Client: The target is an SCP domain-containing protein. The site mixes a strand's backbone hydrogen-bonding groups with nonpolar patches and scattered charges. How does an 84-residue minibinder satisfy them together?

The target sequence is: MMTLSEHLVRPSESNMNDNFSPRSKSLPGTWYYSSNHILINDERVERKISPLTRRRDLDEKAREQAEMMANDQKLYYEDPNILTENLSPSHRWLGENVARGKSIRHVHAKLMESTADRANIIDNRFNFMGIGTARGKDGKLYICQLFLG

The starting binder is: MSKKTKNLYEEKIELKDGNYVELRFSLTSNGYLLLDIFYYKDGEEEEAFRGRIFVNADSKVEERMKELKKKALEILKEEGLEPA

Co-folded model of the target and the binder:
Amino acid sequence: MMTLSEHLVRPSESNMNDNFSPRSKSLPGTWYYSSNHILINDERVERKISPLTRRRDLDEKAREQAEMMANDQKLYYEDPNILTENLSPSHRWLGENVARGKSIRHVHAKLMESTADRANIIDNRFNFMGIGTARGKDGKLYICQLFLG
Amino acid sequence: MSKKTKNLYEEKIELKDGNYVELRFSLTSNGYLLLDIFYYKDGEEEEAFRGRIFVNADSKVEERMKELKKKALEILKEEGLEPA
Repeated sequence: MMTLSEHLVRPSESNMNDNFSPRSKSLPGTWYYSSNHILINDERVERKISPLTRRRDLDEKAREQAEMMANDQKLYYEDPNILTENLSPSHRWLGENVARGKSIRHVHAKLMESTADRANIIDNRFNFMGIGTARGKDGKLYICQLFLG
Repeated sequence: MSKKTKNLYEEKIELKDGNYVELRFSLTSNGYLLLDIFYYKDGEEEEAFRGRIFVNADSKVEERMKELKKKALEILKEEGLEPA
């Protein structure tokens, strides 16, 4: 998120995205929501790669996938045709990470240990991200991360 | 799932340690080339390592497959999974 690249202390933005929209009751507070987005962009900024801008349409696709995985208690990639639906022809690259674990920080660490998932997180070809999470009956948090450039 | 992706090509990359990686190339109905990467350790898929990336093929499917395979090989090298 944009924030202010000139400060590089922590992304912040004075526009609508500073008003976090995930339902705080179904997720552990706004910190949880902020940590997921911040964790990804912290990894990028530490590597001198531009931060990703969050997009609502990608969040919605990612949330739907995370809910499906949580309901099935199984990891699998989203239907590729759903992911690419309605994308502008100017967007050339798309990536998807899926994972599950006990918390957003735990899941983030696992994704950064996987070279293929980390490659999506730090790829300088992406400009936008979407993130969706859902809690399964198994008590685990399911996540889908989408990257677009 | 219900949509029609077209399976194009699968490739098995034997690794130096006897394990292998599978690359699966597919094409979406709206022209995106999709690469899925799976790692098999001791004959079983390692769920902690999988990859998925798409590129708009723009009618250049073979050229884009080479691009994605090159990226996959870079990912494998960084992971320490070297081809035999």

Consultant: We can compare each binder mutant with the baseline, the best design so far. Every structure and effect on binding here is a computed estimate, not a measurement.

Client: Would you expect L to E at position 34 to destabilise the complex?

Consultant: Yes, it is likely destabilised. Binder L34, on strand 3, rests against target P80, which glutamate only grazes. A charged group is probably a poor partner for that nonpolar ring. Contacts with target Y77 and A119 are also lost elsewhere.

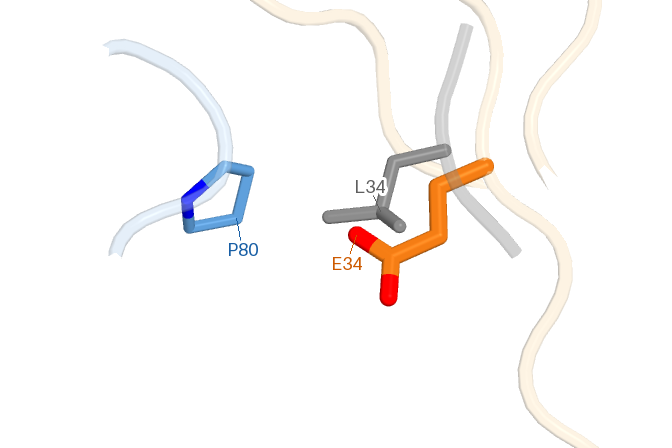
L to E at binder position 34 beside target P80, with the old side chain gray, the new one orange and target residues blue. Only one of the repeated predictions is pictured each time, with dashes for its possible hydrogen bonds; the discussion ignores those that don't recur across predictions.

Client: Is M to R at position 1 an upgrade for binding?

Consultant: No, it is predicted to be a large downgrade. This loop methionine only brushes target D79, yet the mutant cannot be placed confidently on the target. So slight a contact does not explain the result.

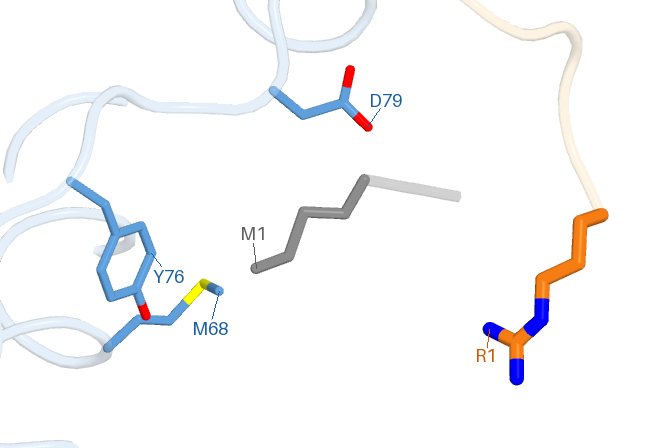
M to R at position 1, overlaid on the baseline pose, with target M68, Y76 and D79.

Client: After R to I at position 50, does binding go down?

Consultant: Yes, predicted binding drops sharply. Binder R50, in a loop, lies against target Y77, and with isoleucine no reliable binding arrangement emerges. A long, flexible arginine may suit the aromatic ring better than a short, branched side chain.

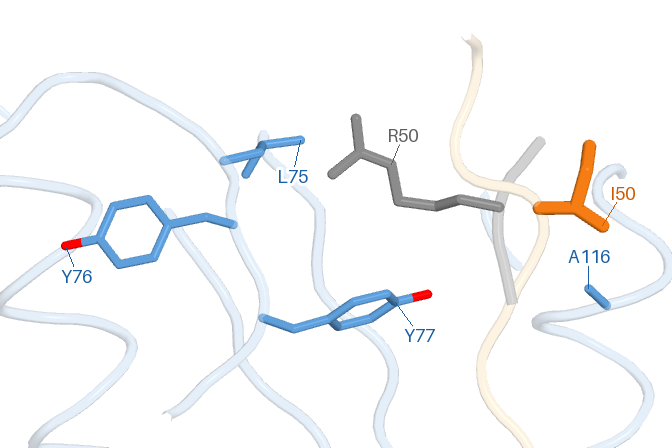
R to I at position 50, overlaid on the baseline pose, with target L75, Y76, Y77 and A116.

Client: Would K to S at position 3, I to F at 53 and N to L at 56 together destabilise the complex?

Consultant: No, it is likely stabilised, and this mutant becomes the baseline. Binder loop residue 3 trades packing against target D79 and N81 for a backbone hydrogen bond to N81. On strand 4, residue 53 switches from target W93 to A116 and N120, perhaps because the ring reaches farther. Binder L56 keeps the backbone pairing and packing with target R92 and adds P89. Two backbone hydrogen bonds to target Y77 disappear, as does binder F49's packing against A116. No single substitution can take the credit.

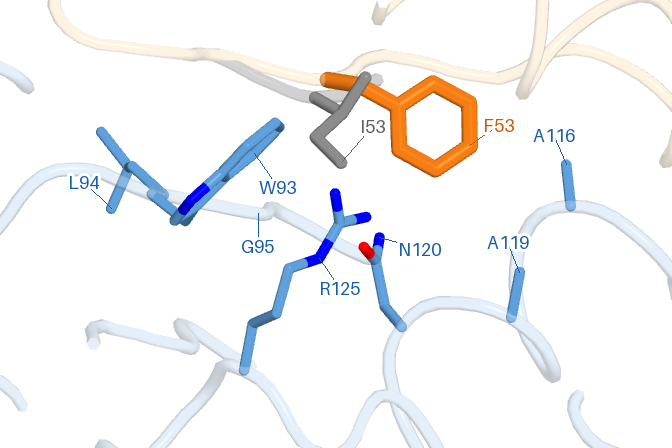
I to F at position 53, with target W93, A116, A119 and N120.

Client: Is R to Y at position 52 an upgrade over this new baseline?

Consultant: No, expect a large downgrade. Binder R52, on strand 4, lies against target Y77 and hydrogen-bonds to the backbone of E78. With tyrosine, the binder's placement becomes uncertain. A rigid ring probably cannot reproduce arginine's reach and hydrogen-bond geometry.

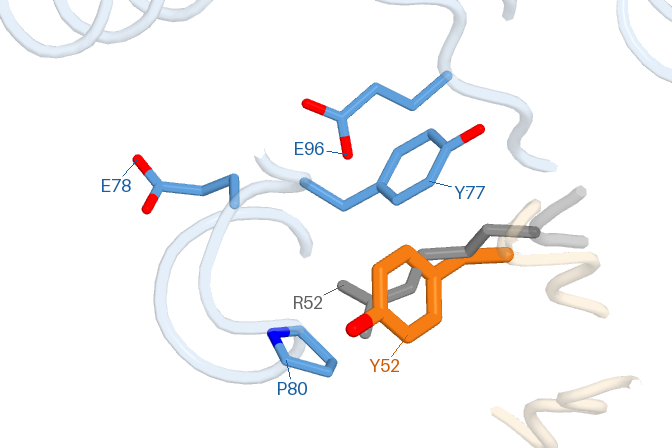
R to Y at position 52, with target Y77, E78, P80 and E96.

Client: With S to V at position 29, I to N at 75 and E to K at 79, does binding fall?

Consultant: Yes, it is predicted to fall steeply. Binder loop residue 29 keeps its backbone hydrogen bond to target N81 but loses the one from its hydroxyl. On the binder's helix, N75 gives up isoleucine's packing against target T115 and A116, while K79 touches T115 without glutamate's hydrogen bond. Any of these losses could contribute.

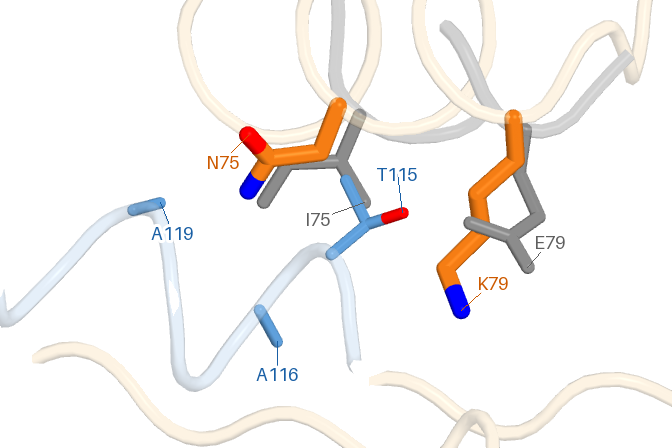
E to K at position 79 and I to N at 75, with target T115, A116 and A119.

Client: Would you expect G to Y at position 51 to destabilise the complex?

Consultant: Yes, it is likely much less stable. Binder G51, on strand 4, only skims target Y77 and A116. Tyrosine settles against A116, but binder F53 loses its packing with both A116 and N120. The added bulk seems to displace a more useful neighbour.

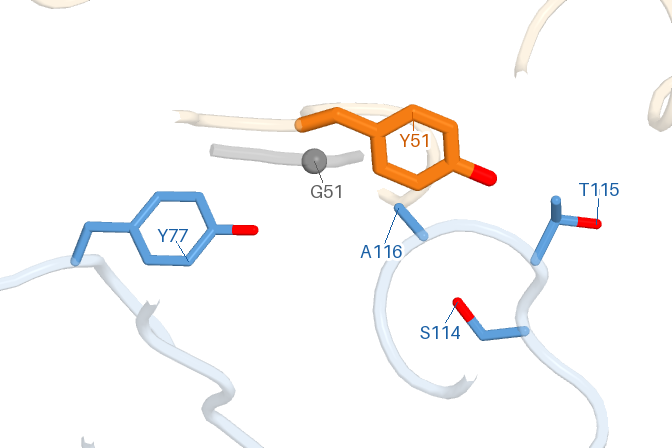
G to Y at position 51, with target Y77, S114, T115 and A116.

Client: Is combining G to N at position 51, F to I at 53 and R to K at 64 an upgrade?

Consultant: No, it is a large predicted downgrade, with no dependable docking. It enlarges residue 51 and removes the ring that meets target A116 and N120, while binder helix residue 64, previously near target R92, stays positive. The starting design docks with I53, so isoleucine alone is an unlikely explanation for the lost placement.

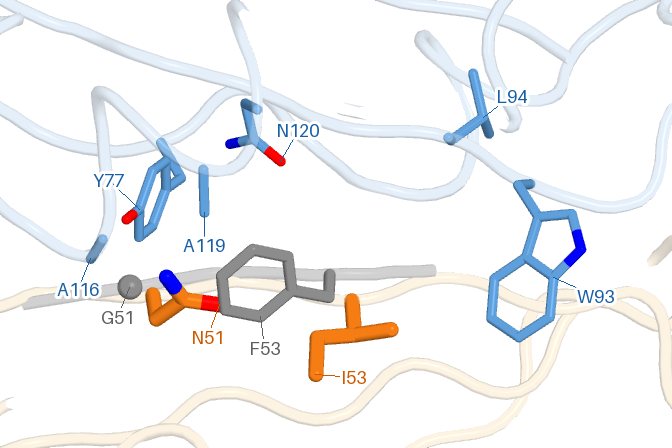
F to I at position 53 and G to N at 51, with target Y77, W93, A116 and N120.

Client: After F to Y at position 49, G to L at 51 and F to E at 53, does binding go down?

Consultant: Yes, modelled binding goes far down, and no convincing complex forms. Binder F49 and G51 make only glancing contacts in the baseline, whereas F53 sits against target A116 and N120. Charge at 53 and crowding at 51 are both plausible causes, but cannot be separated here.

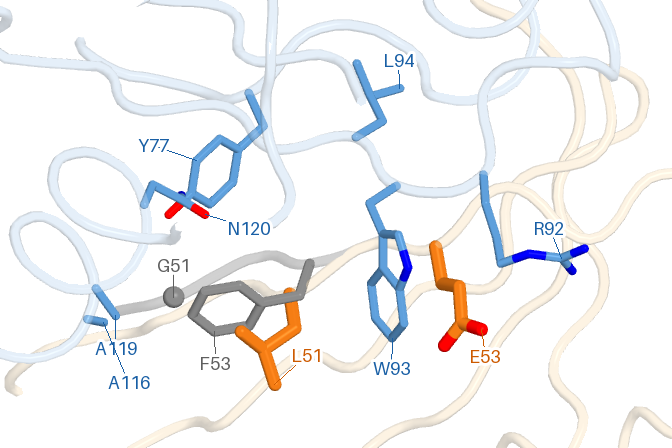
F to E at position 53 and G to L at 51, overlaid on the baseline pose, with target Y77, W93, A116 and N120.

Client: Would F to L at position 49 destabilise the complex?

Consultant: No, stability likely stays about the same. Binder F49, in a loop, hardly reaches target A116, and leucine makes no consistent contact, so there seems little to lose. The baseline keeps phenylalanine.

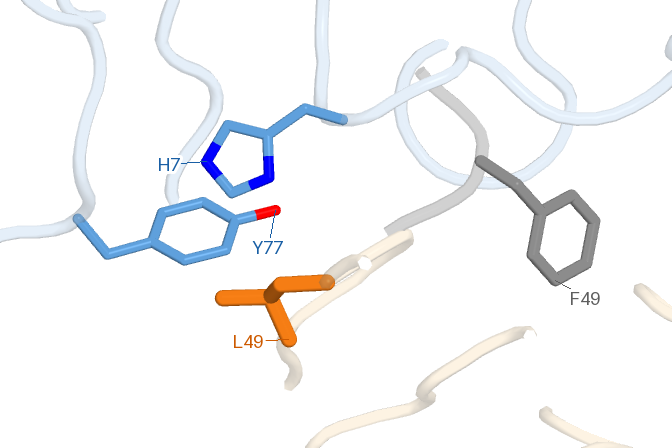
F to L at position 49, with the baseline binder overlaid on the mutant's pose and target H7 and Y77 shown.

Client: Do G to F at position 51, F to Y at 54 and L to K at 56 make an upgrade?

Consultant: No, the prediction is a large downgrade. On binder strand 4, Y54 preserves phenylalanine's contacts, and K56 still pairs with target R92 while exchanging packing against P89 for a hydrogen bond to its backbone. Binder F51 meets target A116, and F53 loses A116 and N120. That echoes tyrosine at 51 and suggests crowding, though the other substitutions may contribute.

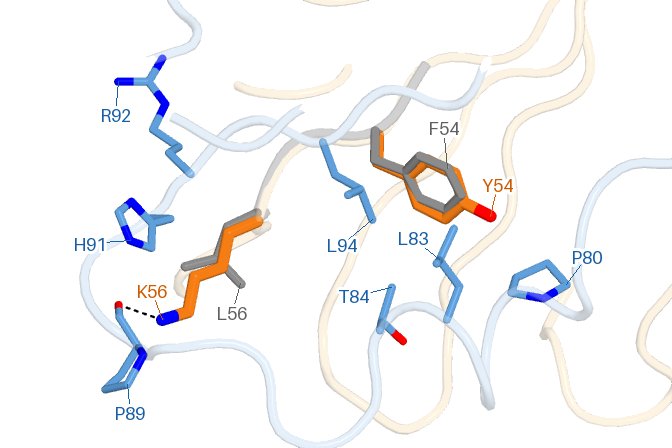
F to Y at position 54 and L to K at 56, with target P80, L83, T84, P89, R92 and L94.

Client: Does binding weaken after F to H at position 53?

Consultant: Yes, it is expected to weaken greatly. Histidine hydrogen-bonds to target N120 but loses the packing against A116 and N120. New polar contacts elsewhere, including a salt bridge from binder E47 to target R100, do not compensate. This patch appears to prefer the larger, nonpolar ring.

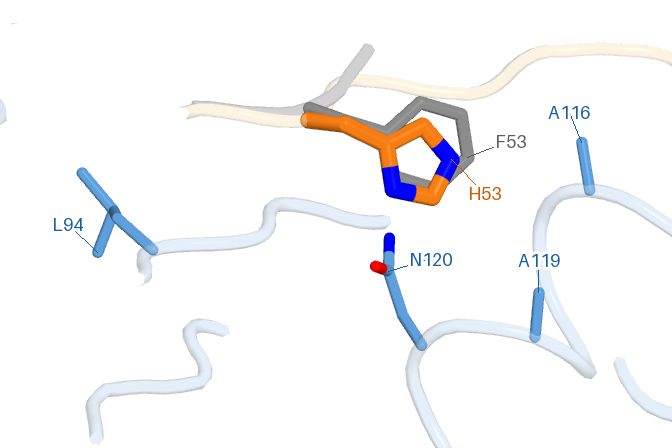
F to H at position 53, with target L94, A116, A119 and N120.

Client: Would you expect R to E at position 52 to destabilise the complex?

Consultant: Yes, severe destabilisation is likely, with no trustworthy binding position. Glutamate's side chain cannot donate arginine's hydrogen bond to the backbone of target E78, and nearby target E96 may repel it.

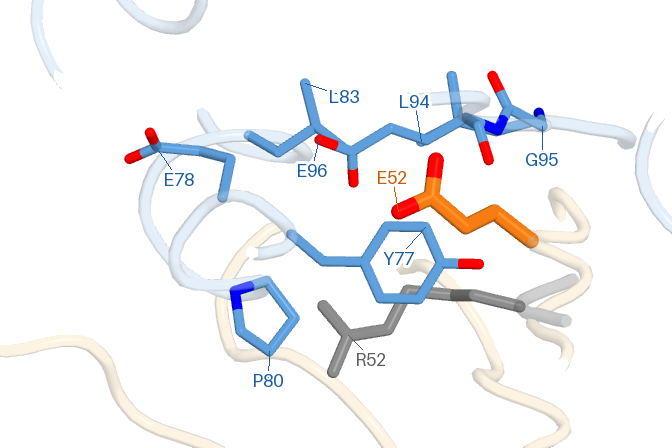
R to E at position 52, overlaid on the baseline pose, with target Y77, E78 and E96.

Client: Is E to I at position 79 an upgrade for binding?

Consultant: No, it is a large computed downgrade. This binder helix position still touches target T115 but no longer hydrogen-bonds to it, and binder S3 loses its backbone bond to target N81. The threonine apparently needs a polar partner as well as packing.

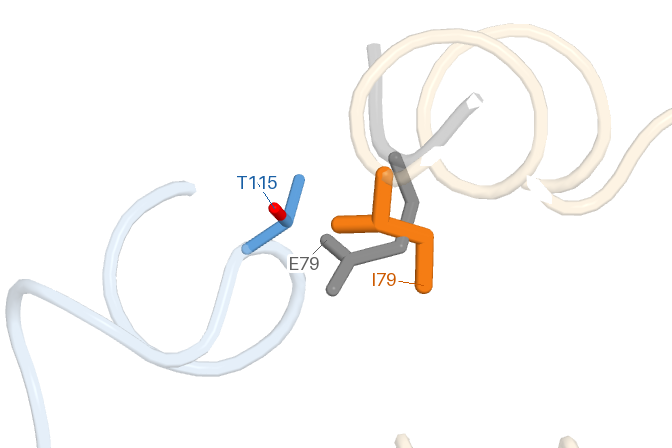
E to I at position 79, with target T115.

Client: After R to G at position 52, does binding go down?

Consultant: Yes, predicted binding plunges, and the docking is unresolved. Glycine removes the side chain that reaches target Y77 and E78 and may also loosen the strand. Since removing it fails too, bulk or negative charge alone probably cannot explain this position's sensitivity.

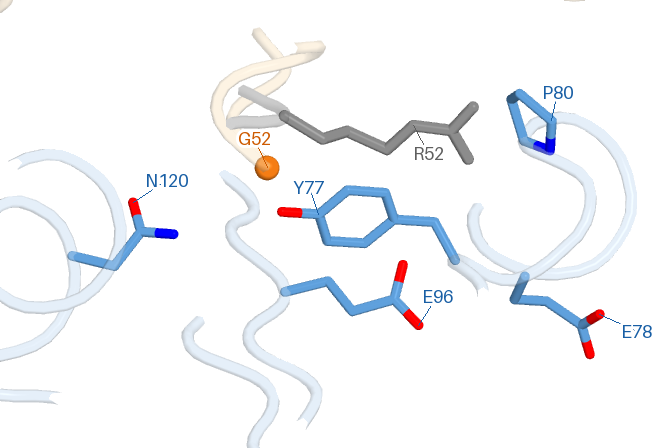
R to G at position 52, with target Y77, E78, P80, E96 and N120.

Client: Would N to H at position 30 destabilise the complex?

Consultant: No, it is likely stabilised, and H30 joins the baseline. In this binder loop, histidine keeps asparagine's hydrogen bond and packing with target T84 and also reaches N81 and E85. Binder T28 gains a hydrogen bond to T84 too. The ring seems to cover more surface without sacrificing the polar contact.

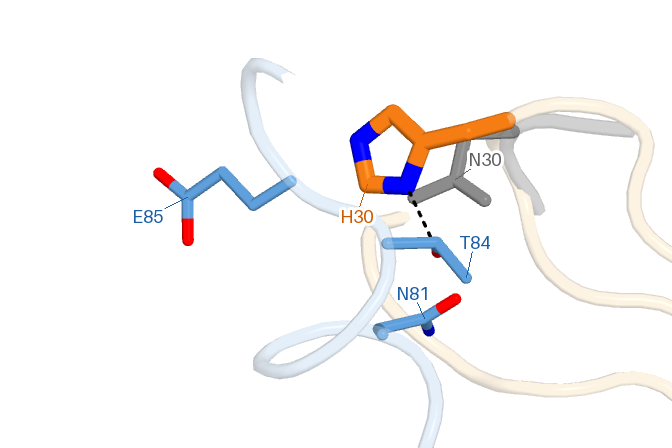
N to H at position 30, with target N81, T84 and E85.

Client: Are R to Q at position 50, R to T at 52 and F to Y at 54 an upgrade over that baseline?

Consultant: No, together they are a large predicted downgrade. In this baseline, binder R52 has a salt bridge and backbone pairing with target E96, plus hydrogen bonds to Y77, E78 and N120. Threonine retains only packing against Y77. Binder Q50 still touches Y77 and adds a backbone hydrogen bond, while Y54 keeps phenylalanine's contacts. Losing R52's network is the likeliest cause, though it is not isolated.

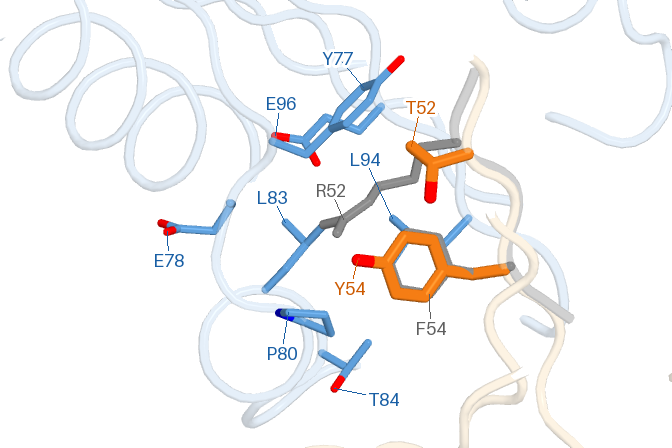
F to Y at position 54 and R to T at 52, with target Y77, E78, P80, L94 and E96.

Client: Does binding drop after Y to I at position 32?

Consultant: Yes, a steep drop is predicted, leaving no well-defined complex. Binder Y32, on strand 3, rests against target T84 and L87 and hydrogen-bonds to the backbone of H91. Isoleucine lacks both the reach and the hydroxyl, and either could matter.

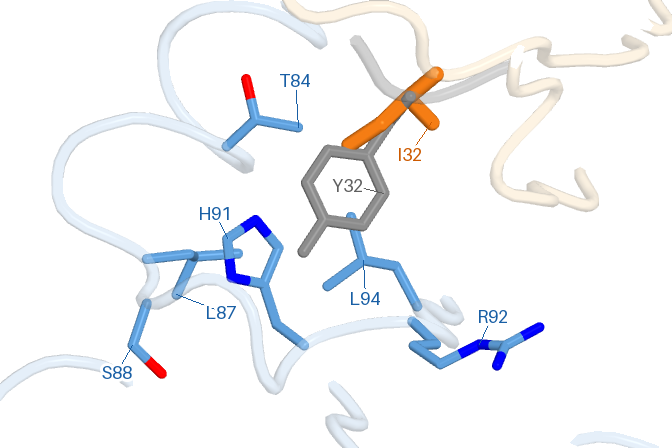
Y to I at position 32, with target T84, L87 and H91.

Client: Which design comes out best overall?

Consultant: The one with K to S at position 3, N to H at 30, I to F at 53 and N to L at 56. Its predicted binding is far better than the starting design's, and its interface is modelled with confidence.

Its sequence is: MSSKTKNLYEEKIELKDGNYVELRFSLTSHGYLLLDIFYYKDGEEEEAFRGRFFVLADSKVEERMKELKKKALEILKEEGLEPA

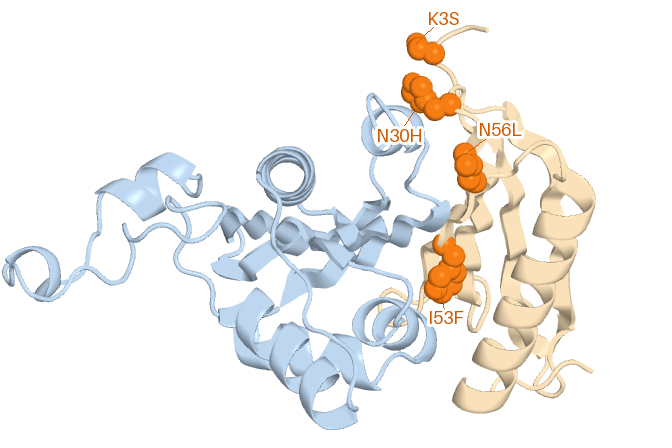
The whole final complex, with the target pale blue, the binder pale orange and side chains that differ from the start as orange spheres.

Client: What does this target want from a binder?

Consultant: The predictions favor a strand whose residues 52, 54 and 56 pair with the backbone of target E96, L94 and R92. Along it, they favor arginine at 52 for target Y77, E78 and E96, phenylalanine at 53 against A116, A119 and N120, and glycine at 51 to leave room. Binder F54 covers target P80, L83, T84 and L94, although neither it nor L56 is tested alone.

Around that strand, they favor binder Y32 and H30, which combine packing with hydrogen bonds near target T84, along with nonpolar L34 against target P80, long R50 against target Y77 and polar E79 bonded to target T115. They argue against bulk at 51, replacing R52, putting polar groups at 34 or 53, and trading the hydrogen bonds at 32 or 79 for purely nonpolar side chains.